The target is an ImmA/IrrE family metallo-endopeptidase from Selenomonadaceae.

Target sequence: MDVKAKVNQLIKRCGTDNPVAIAKELGIKVMYAPLGGRKYGNYIKYKRVKTIIIDRDILPPHLFRFVFAHELGHAVCTPNENTQWLDQNTLGVNSSRVEYIANHFATELLLNDRYLQDHATSSIYALANQQGVPESFVGFKQ

Starting minibinder sequence: HLPPEEMTPKEREEDAELKLAVSLVIIRKVAEKKVEEYLNTGKTLIETLRKFLRAARRVVEAVAAE

In silico complex, binder last:
Amino acid sequence: MDVKAKVNQLIKRCGTDNPVAIAKELGIKVMYAPLGGRKYGNYIKYKRVKTIIIDRDILPPHLFRFVFAHELGHAVCTPNENTQWLDQNTLGVNSSRVEYIANHFATELLLNDRYLQDHATSSIYALANQQGVPESFVGFKQ
Amino acid sequence: HLPPEEMTPKEREEDAELKLAVSLVIIRKVAEKKVEEYLNTGKTLIETLRKFLRAARRVVEAVAAE
Repeated sequence: MDVKAKVNQLIKRCGTDNPVAIAKELGIKVMYAPLGGRKYGNYIKYKRVKTIIIDRDILPPHLFRFVFAHELGHAVCTPNENTQWLDQNTLGVNSSRVEYIANHFATELLLNDRYLQDHATSSIYALANQQGVPESFVGFKQ
Repeated sequence: HLPPEEMTPKEREEDAELKLAVSLVIIRKVAEKKVEEYLNTGKTLIETLRKFLRAARRVVEAVAAE
């Protein structure tokens, strides 16, 4: 699966690189709930309805963008696959093909080519910090 | 196109069904974690059940409000 190409197509189709705005444009439901136990988010599909679930209580604000983009990656790239809960222990971990794809999607979306071109004077690591991309995923942007 | 407060009866039923499904998925994960904590830490069963029920109630209320 060409994740970068899919991200670029979505940005063009939706006219934005904002993950929340993309989810809205695609008709993906977003729900906020107290997930507890350091759970950050998940994606589910019930019948034909795609839902992104985000923790209301403990999700650090600086991680929101990456967590949301990760769950959006599940909805876009692997809509019918089982997914794990994203939490403190799994953030930054590629535990399966499905999770690798979601992390790659989030990194490509938050550090997309247009964004990098517009901020060409900044290091990729500074931009990752600004966009909430964990440093361990910067390598996807080769 | 419907205003947020003017869903049809069918749309209300589908919305309620979705919210129930989402709540149950979340509650299942909360329960699995509480069982694991109980077995691994030796906490009392009563304390574990009270914490689980409090967490489950908060989930149901939050999802219903969406």

All structures here are computed models of the binder with its target, and all binding outcomes are predictions drawn from them, not measurements.

Problem. The starting design is the first baseline. How does p.Val63Trp, in the binder's second helix, compare with it?

Solution. It scores far below the baseline and is dropped. Val63 only grazes target Met31 and Ala33, and with tryptophan the binder cannot be placed reliably. There may be too little room here for so large a ring.

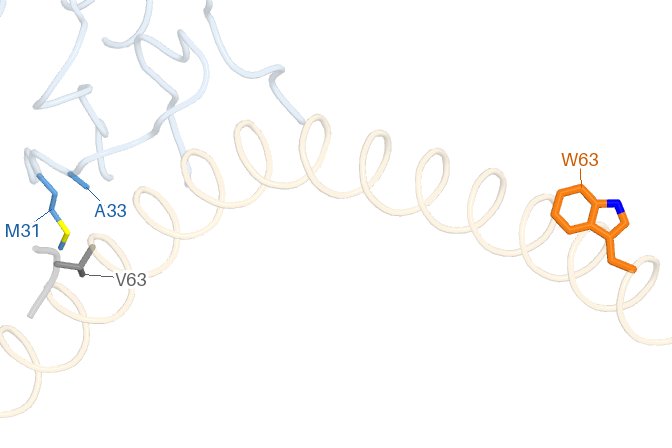
The p.Val63Trp variant is laid onto the earlier pose, with the old side chain gray, the new one orange, and target Met31 and Ala33 blue. In every panel, a dashed line is a polar contact in that particular model; only those that persist from model to model count as bonds in the text.

Problem. What follows from p.Glu66Val, at the binder's C-terminal tip?

Solution. A predicted loss follows, so Glu66 stays. The glutamate rests against target Met31 and hydrogen-bonds to the backbone of target Tyr32. The variant has no dependable pose, but valine's side chain cannot form that bond, which may explain the loss.

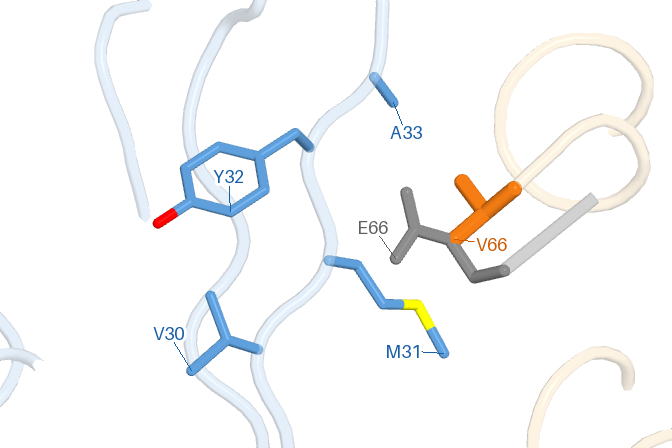
The edit p.Glu66Val is shown with target Val30, Met31, Tyr32 and Ala33.

Problem. How does p.Val22Phe, in the binder's first helix, fare?

Solution. It is strongly disfavored by the calculation and set aside. Val22 sits among target Met31, Ile44 and Ile53, a hydrophobic patch on the strands. Phenylalanine leaves the binder's placement uncertain, perhaps because the ring is too bulky for a space that suits valine.

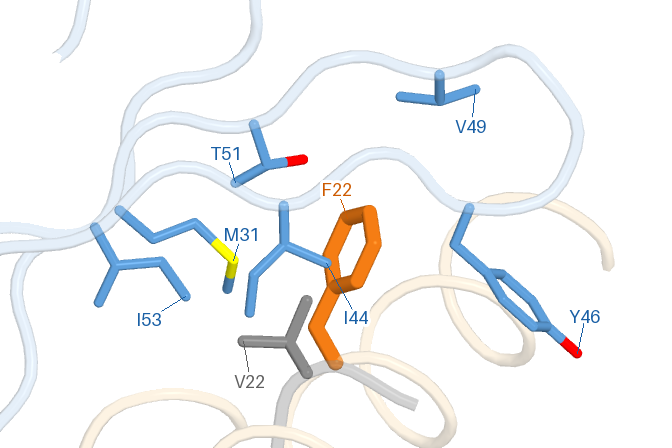
Target Met31, Ile44, Tyr46, Val49, Thr51 and Ile53 are drawn around p.Val22Phe.

Problem. One helical turn along, what does p.Val25His do?

Solution. It brings a large predicted gain and enters the baseline. Valine touches only target Ile44, whereas histidine keeps that contact, reaches target Trp85 and hydrogen-bonds to target Asn42. Its ring probably fills space that valine leaves empty. Nearby, binder Val22 trades target Ile44 for Thr51, and binder Leu18 parts from target Lys29.

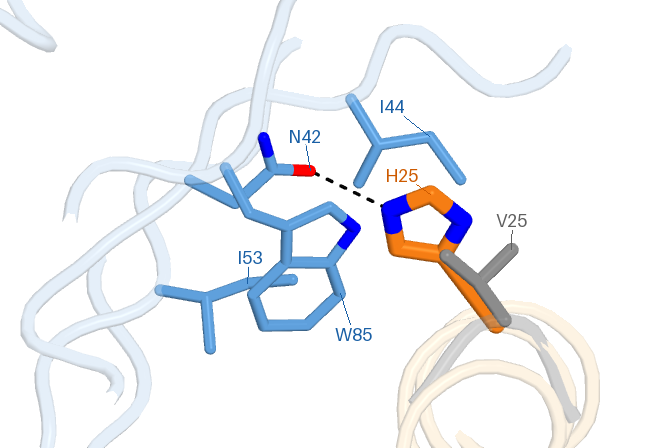
The edit p.Val25His appears with target Asn42, Ile44, Ile53 and Trp85.

Problem. What is the effect of p.Arg58Gly/p.Ala62Phe, both in the second helix?

Solution. The pair underperforms badly in silico and is not kept. In the baseline, binder Arg58 lies against target Pro34 and forms a salt bridge with Asp57, while binder Ala62 meets target Ala33. No trustworthy pose emerges for the variant. Glycine gives up the charge and may loosen the helix, and phenylalanine may crowd the target, but this step cannot separate the two.

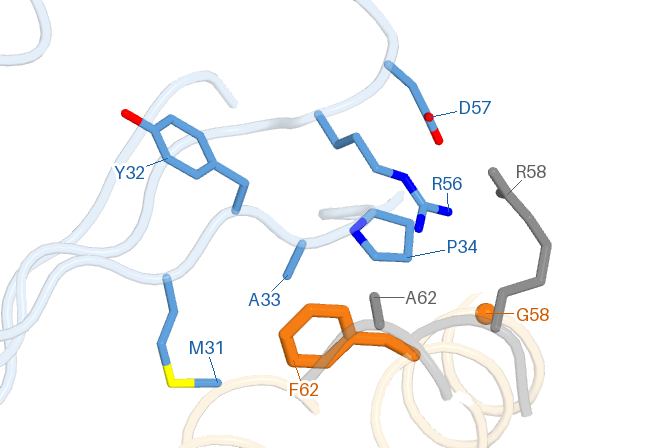
The pair p.Arg58Gly/p.Ala62Phe is shown with target residues including Ala33, Pro34, Arg56 and Asp57.

Problem. Where does p.Lys29Ser/p.Val30Ile, in the binder's first helix, stand against the baseline?

Solution. It scores above it, and both edits carry forward. Binder Lys29 holds its positive charge near target Lys39, whereas serine hydrogen-bonds to that lysine and still touches target Trp85. Binder Val30 hardly reaches target Leu35, whereas isoleucine settles against Leu35 and Gly36 in the target loop. Relief of repulsion, fuller packing or both could be responsible.

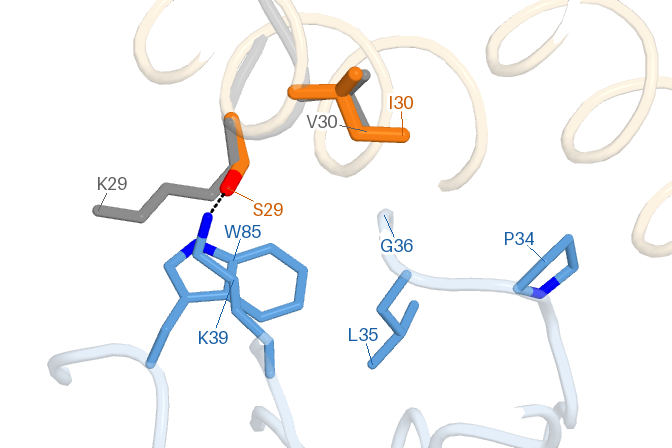
Target Pro34, Leu35, Gly36, Lys39 and Trp85 accompany p.Lys29Ser/p.Val30Ile.

Problem. How does the calculation treat p.Arg58Trp in the second helix?

Solution. The edit is computed to be unfavorable, and Arg58 remains. Tryptophan preserves the contact with target Pro34 but loses the salt bridge to target Asp57. That bridge seems to be worth having even though it puts the binder's arginine near the like charge of target Arg56.

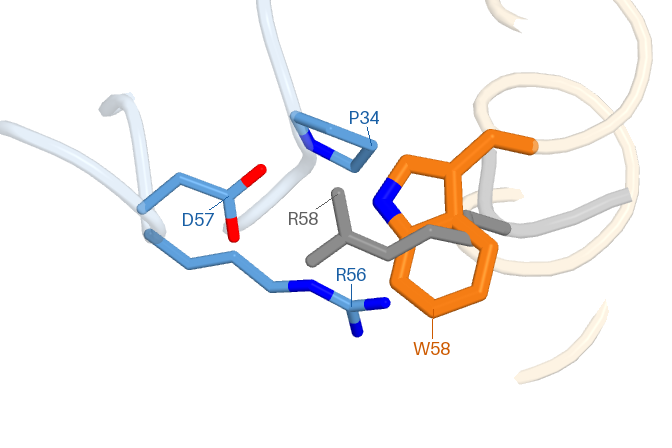
The edit p.Arg58Trp is drawn beside target Pro34, Arg56 and Asp57.

Problem. What happens with p.Arg58Tyr/p.Glu66Val, in the second helix and at the tip beyond it?

Solution. The result is a predicted loss, and neither edit is kept. Tyrosine touches target Pro34 and replaces the salt bridge to Asp57 with a hydrogen bond. Valine loses target Met31 and the backbone bond to Tyr32, which it now only brushes, and binder Ala62 comes away from target Ala33. Since p.Glu66Val is unfavorable alone on the starting design, tyrosine's share is unclear.

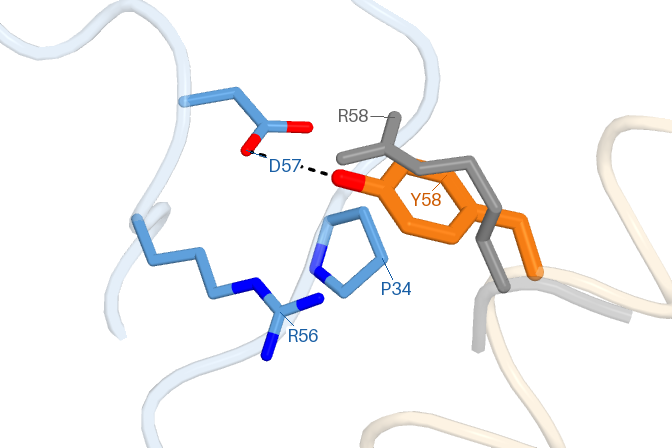
The edit p.Arg58Tyr appears with target Pro34, Arg56 and Asp57.

Problem. How does p.Arg28Ala/p.Glu66Gln, in the first helix and at the C-terminus, compare?

Solution. It scores about level with the baseline, which stays unchanged. Binder position 28 has no lasting contact with the target as either residue. Gln66 keeps the contact with target Met31 and the bond to the Tyr32 backbone, and also leans on that tyrosine. Unless the edits offset each other, hydrogen bonding appears to matter more than charge at position 66.

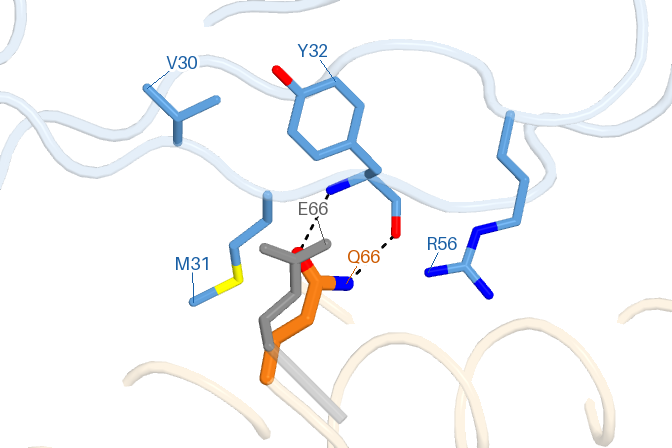
The edit p.Glu66Gln is shown with target Val30, Met31, Tyr32 and Arg56.

Problem. Earlier in the first helix, what comes of p.Glu17Ile?

Solution. It is disfavored by the calculation and discarded. Glu17 forms a salt bridge with target Lys47 and both touches and hydrogen-bonds to target Tyr46. Isoleucine retains only the packing against Tyr46, so the missing polar contacts are a likely cause. Binder Ile26 also loses touch with target Trp85.

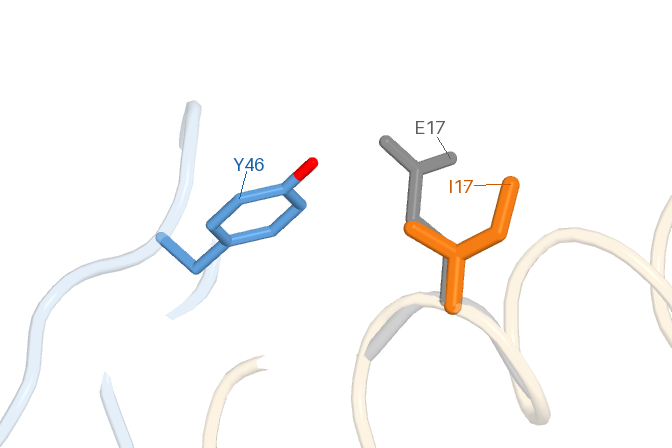
The edit p.Glu17Ile is seen beside target Tyr46, with the old binder laid onto the new pose.

Problem. How do the neighboring first-helix edits p.Glu17Lys/p.Leu18Phe fare?

Solution. They produce a large predicted loss, and the baseline holds. Lys17 gives up target Tyr46 and faces target Lys47 with a like charge, although binder Glu14 picks up a salt bridge there. Phe18 keeps leucine's contacts with target Met31, Tyr46 and Val49 and adds target Lys29. Binder Val22 and Ile26 lose target Ile53 and Trp85, respectively. Charge reversal is a plausible cause, but the larger ring may contribute.

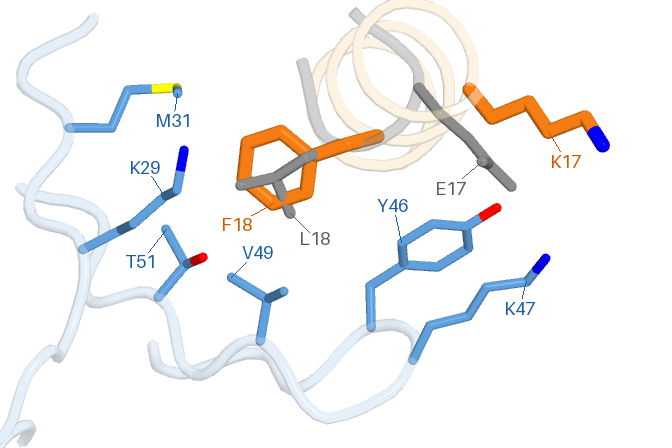
The pair p.Glu17Lys/p.Leu18Phe is drawn with target Lys29, Met31, Tyr46, Lys47, Val49 and Thr51.

Problem. What does p.Glu17Met/p.Glu66Ile do, with one edit in the first helix and one at the tip?

Solution. It underperforms in silico and is left behind. Met17 makes only glancing contact with target Tyr46 and has no bridge to Lys47. Ile66 still meets target Met31 but lacks the bond to the Tyr32 backbone. Both edits remove polar contacts, and either could account for the result.

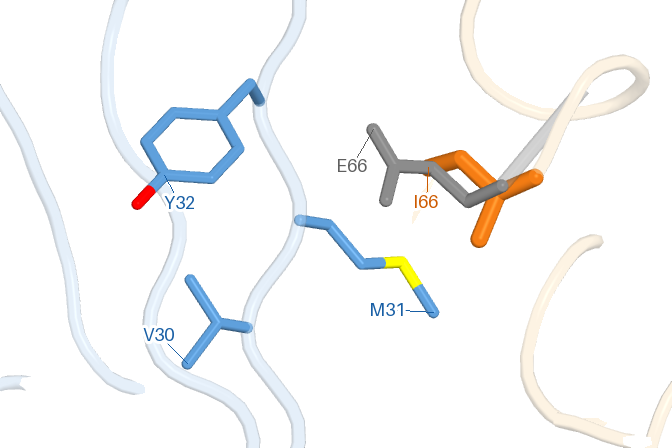
Target Val30, Met31 and Tyr32 are shown with p.Glu66Ile.

Problem. Where does p.Glu17Gln, at the same first-helix position, fall?

Solution. It is computed to be roughly neutral, and Glu17 is retained. Glutamine loses the contacts with target Tyr46 but hydrogen-bonds to target Lys47 in place of the salt bridge. Set beside the isoleucine step, this suggests that a polar partner for Lys47 matters and need not be charged.

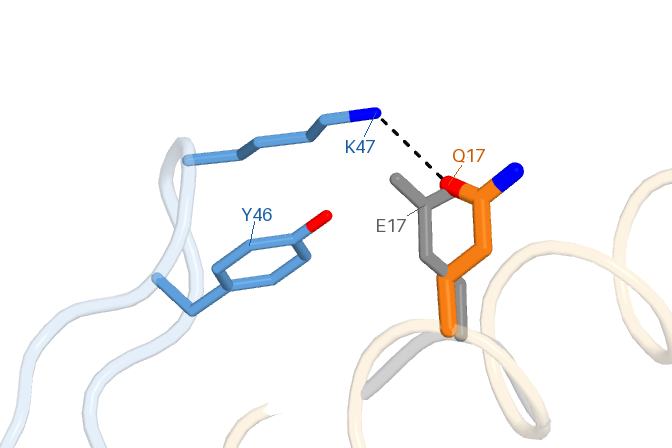
The edit p.Glu17Gln appears beside target Tyr46 and Lys47.

Problem. In the middle of the first helix, what is the effect of p.Ile26Tyr?

Solution. It is computed to be highly unfavorable, so Ile26 stays. Isoleucine nestles among target Leu35, Ile53 and Trp85, and the tyrosine variant has no reliable placement. A longer, rigid side chain with a polar tip probably fits this hydrophobic site poorly.

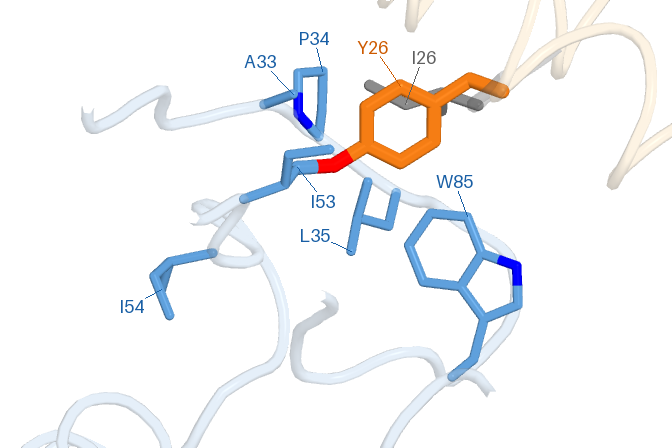
The edit p.Ile26Tyr is shown among target residues including Leu35, Ile53 and Trp85.

Problem. With His25, Ser29 and Ile30 now in the binder's first helix, how does p.Val22Phe compare?

Solution. It again scores far below the baseline and is dropped. Valine contacts target Met31, Thr51 and Ile53, while phenylalanine keeps the first two and exchanges Ile53 for Ile44. Despite some new contacts elsewhere, binder Leu18 loses target Met31, binder Ile26 loses target Trp85, and binder Ala62 loses target Ala33. The ring seems to fit only by disturbing the packing of both helices.

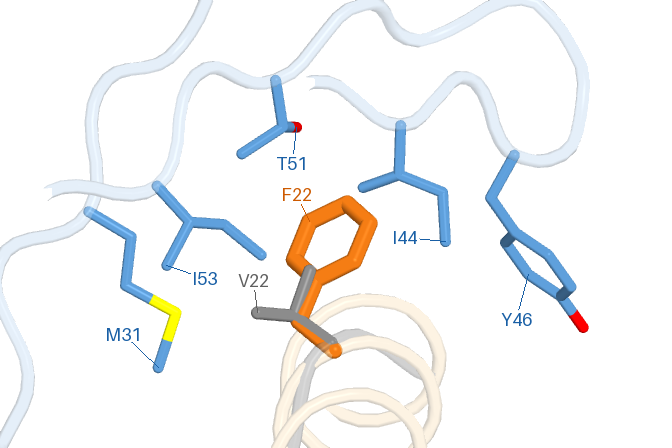
The edit p.Val22Phe is drawn with target Met31, Ile44, Tyr46, Thr51 and Ile53.

Problem. What follows from p.His25Phe in the first helix?

Solution. There is no clear predicted gain or loss, and His25 remains. Phenylalanine lacks the hydrogen bond to target Asn42 but lies against Asn42, Ile44, Ile53 and Trp85. Target Trp85 also gains a hydrogen bond to binder Ser29 and loses contact with binder Ile26. A space-filling ring may be the main need at position 25, or extra packing may compensate for the lost bond.

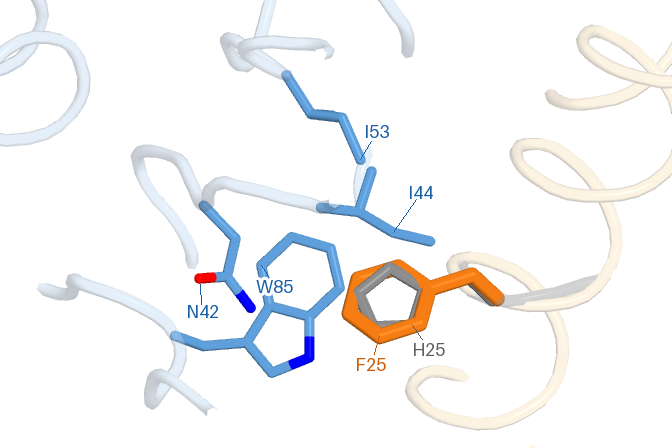
Target Asn42, Ile44, Ile53 and Trp85 are drawn around p.His25Phe.

Problem. Farther along the first helix, how does p.Lys33Gln fare?

Solution. It outperforms the baseline in silico and is carried forward. Binder Lys33 lies against target Arg38, bringing two positive charges together. Glutamine instead hydrogen-bonds to the backbone of target Leu35 and touches Lys39, while binder Glu36 gains a salt bridge with target Arg38. A better charge match with this basic loop plausibly outweighs two lost contacts, binder Ser29's bond to target Lys39 and binder Ala62's packing against target Pro34.

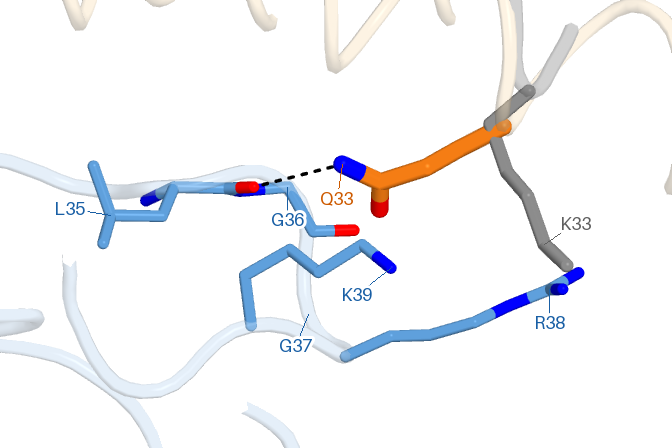
The edit p.Lys33Gln is shown with target Leu35, Gly36, Gly37, Arg38 and Lys39.

Problem. Another turn along that helix, what does p.Glu36Leu do?

Solution. It gives a predicted loss and is not adopted. The salt bridge to target Arg38 disappears, and leucine finds no consistent partner, which suggests that the acid is useful here. Other shifts may also count: binder His25 and Ile26 lose target Trp85 and binder Gln33 loses target Lys39, although His25 gains a bond to the backbone of target Tyr43.

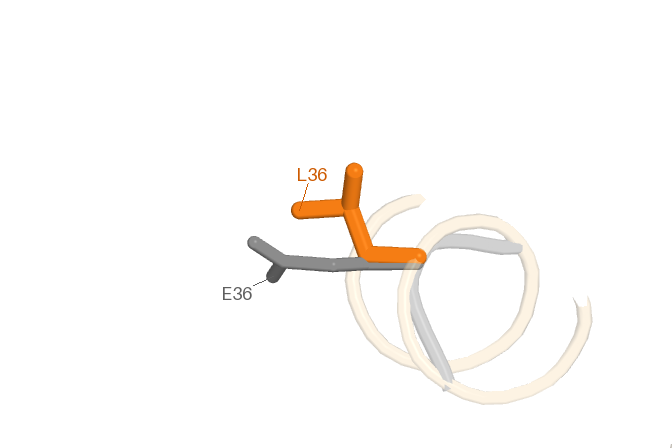
The edit p.Glu36Leu is shown with the old binder laid onto the new pose and no target residue near enough to draw.

Problem. How does the first-helix pair p.Ser29Phe/p.Gln33Tyr compare with the baseline?

Solution. The pair is disfavored by the calculation, and the baseline stands. Phe29 keeps serine's contact with target Trp85 and adds Lys39. Tyr33 leaves target Lys39 and the Leu35 backbone to touch and hydrogen-bond to target Arg38, which loses its salt bridge with binder Glu36. The new contacts may not repay the lost polar ones, though neither edit is tested alone.

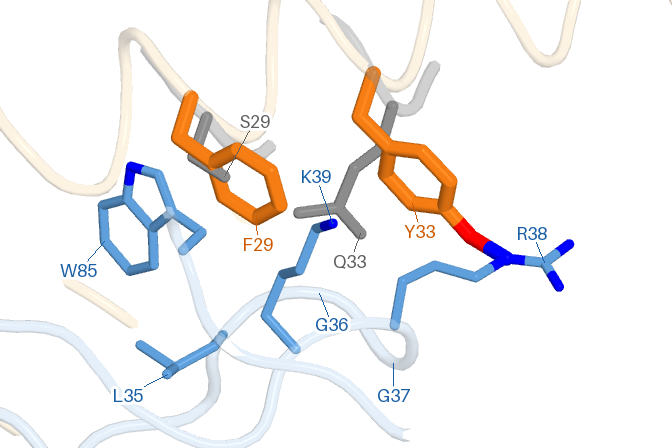
The pair p.Ser29Phe/p.Gln33Tyr appears with target Leu35 through Lys39 and Trp85.

The best design overall carries p.Val25His/p.Lys29Ser/p.Val30Ile/p.Lys33Gln. It scores far above the starting design, and its interface is predicted with confidence.

Final sequence: HLPPEEMTPKEREEDAELKLAVSLHIIRSIAEQKVEEYLNTGKTLIETLRKFLRAARRVVEAVAAE

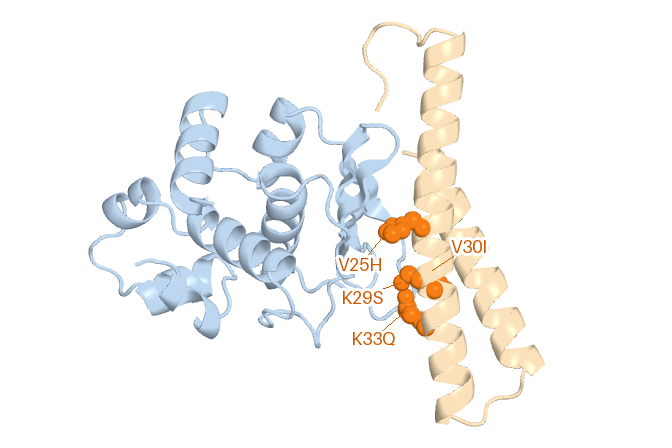
The whole final complex is shown with the target pale blue, the binder pale orange, and side chains that differ from the start as orange spheres.

The predictions favor a binder whose first helix lays a closely fitted hydrophobic face on the target's strands and nearby loops. Binder Leu18, Ala21, Val22 and Ile26 cover target Met31, Leu35, Tyr46, Val49 and Ile53, with compact aliphatic side chains preferred at positions 22 and 26. Binder position 25 suits a ring, histidine or phenylalanine, that reaches target Asn42, Ile44 and Trp85. Facing the target loop from Leu35 to Lys39, the calculation favors binder Ser29 and Ile30, tested together, along with a neutral, polar Gln33 and an acidic Glu36.

Around this core, the predictions favor polar partners: glutamate or glutamine at binder position 17 for target Lys47, arginine at 58 for target Asp57, and glutamate or probably glutamine at 66 for the target Tyr32 backbone. They argue against hydrophobic replacements at binder positions 17, 36, 58 and 66, and against positive charge facing target Arg38 and perhaps Lys39 and Lys47. Large aromatic side chains are strongly disfavored at binder positions 22, 26 and 63, and possibly at 62, where the only evidence comes from a paired edit.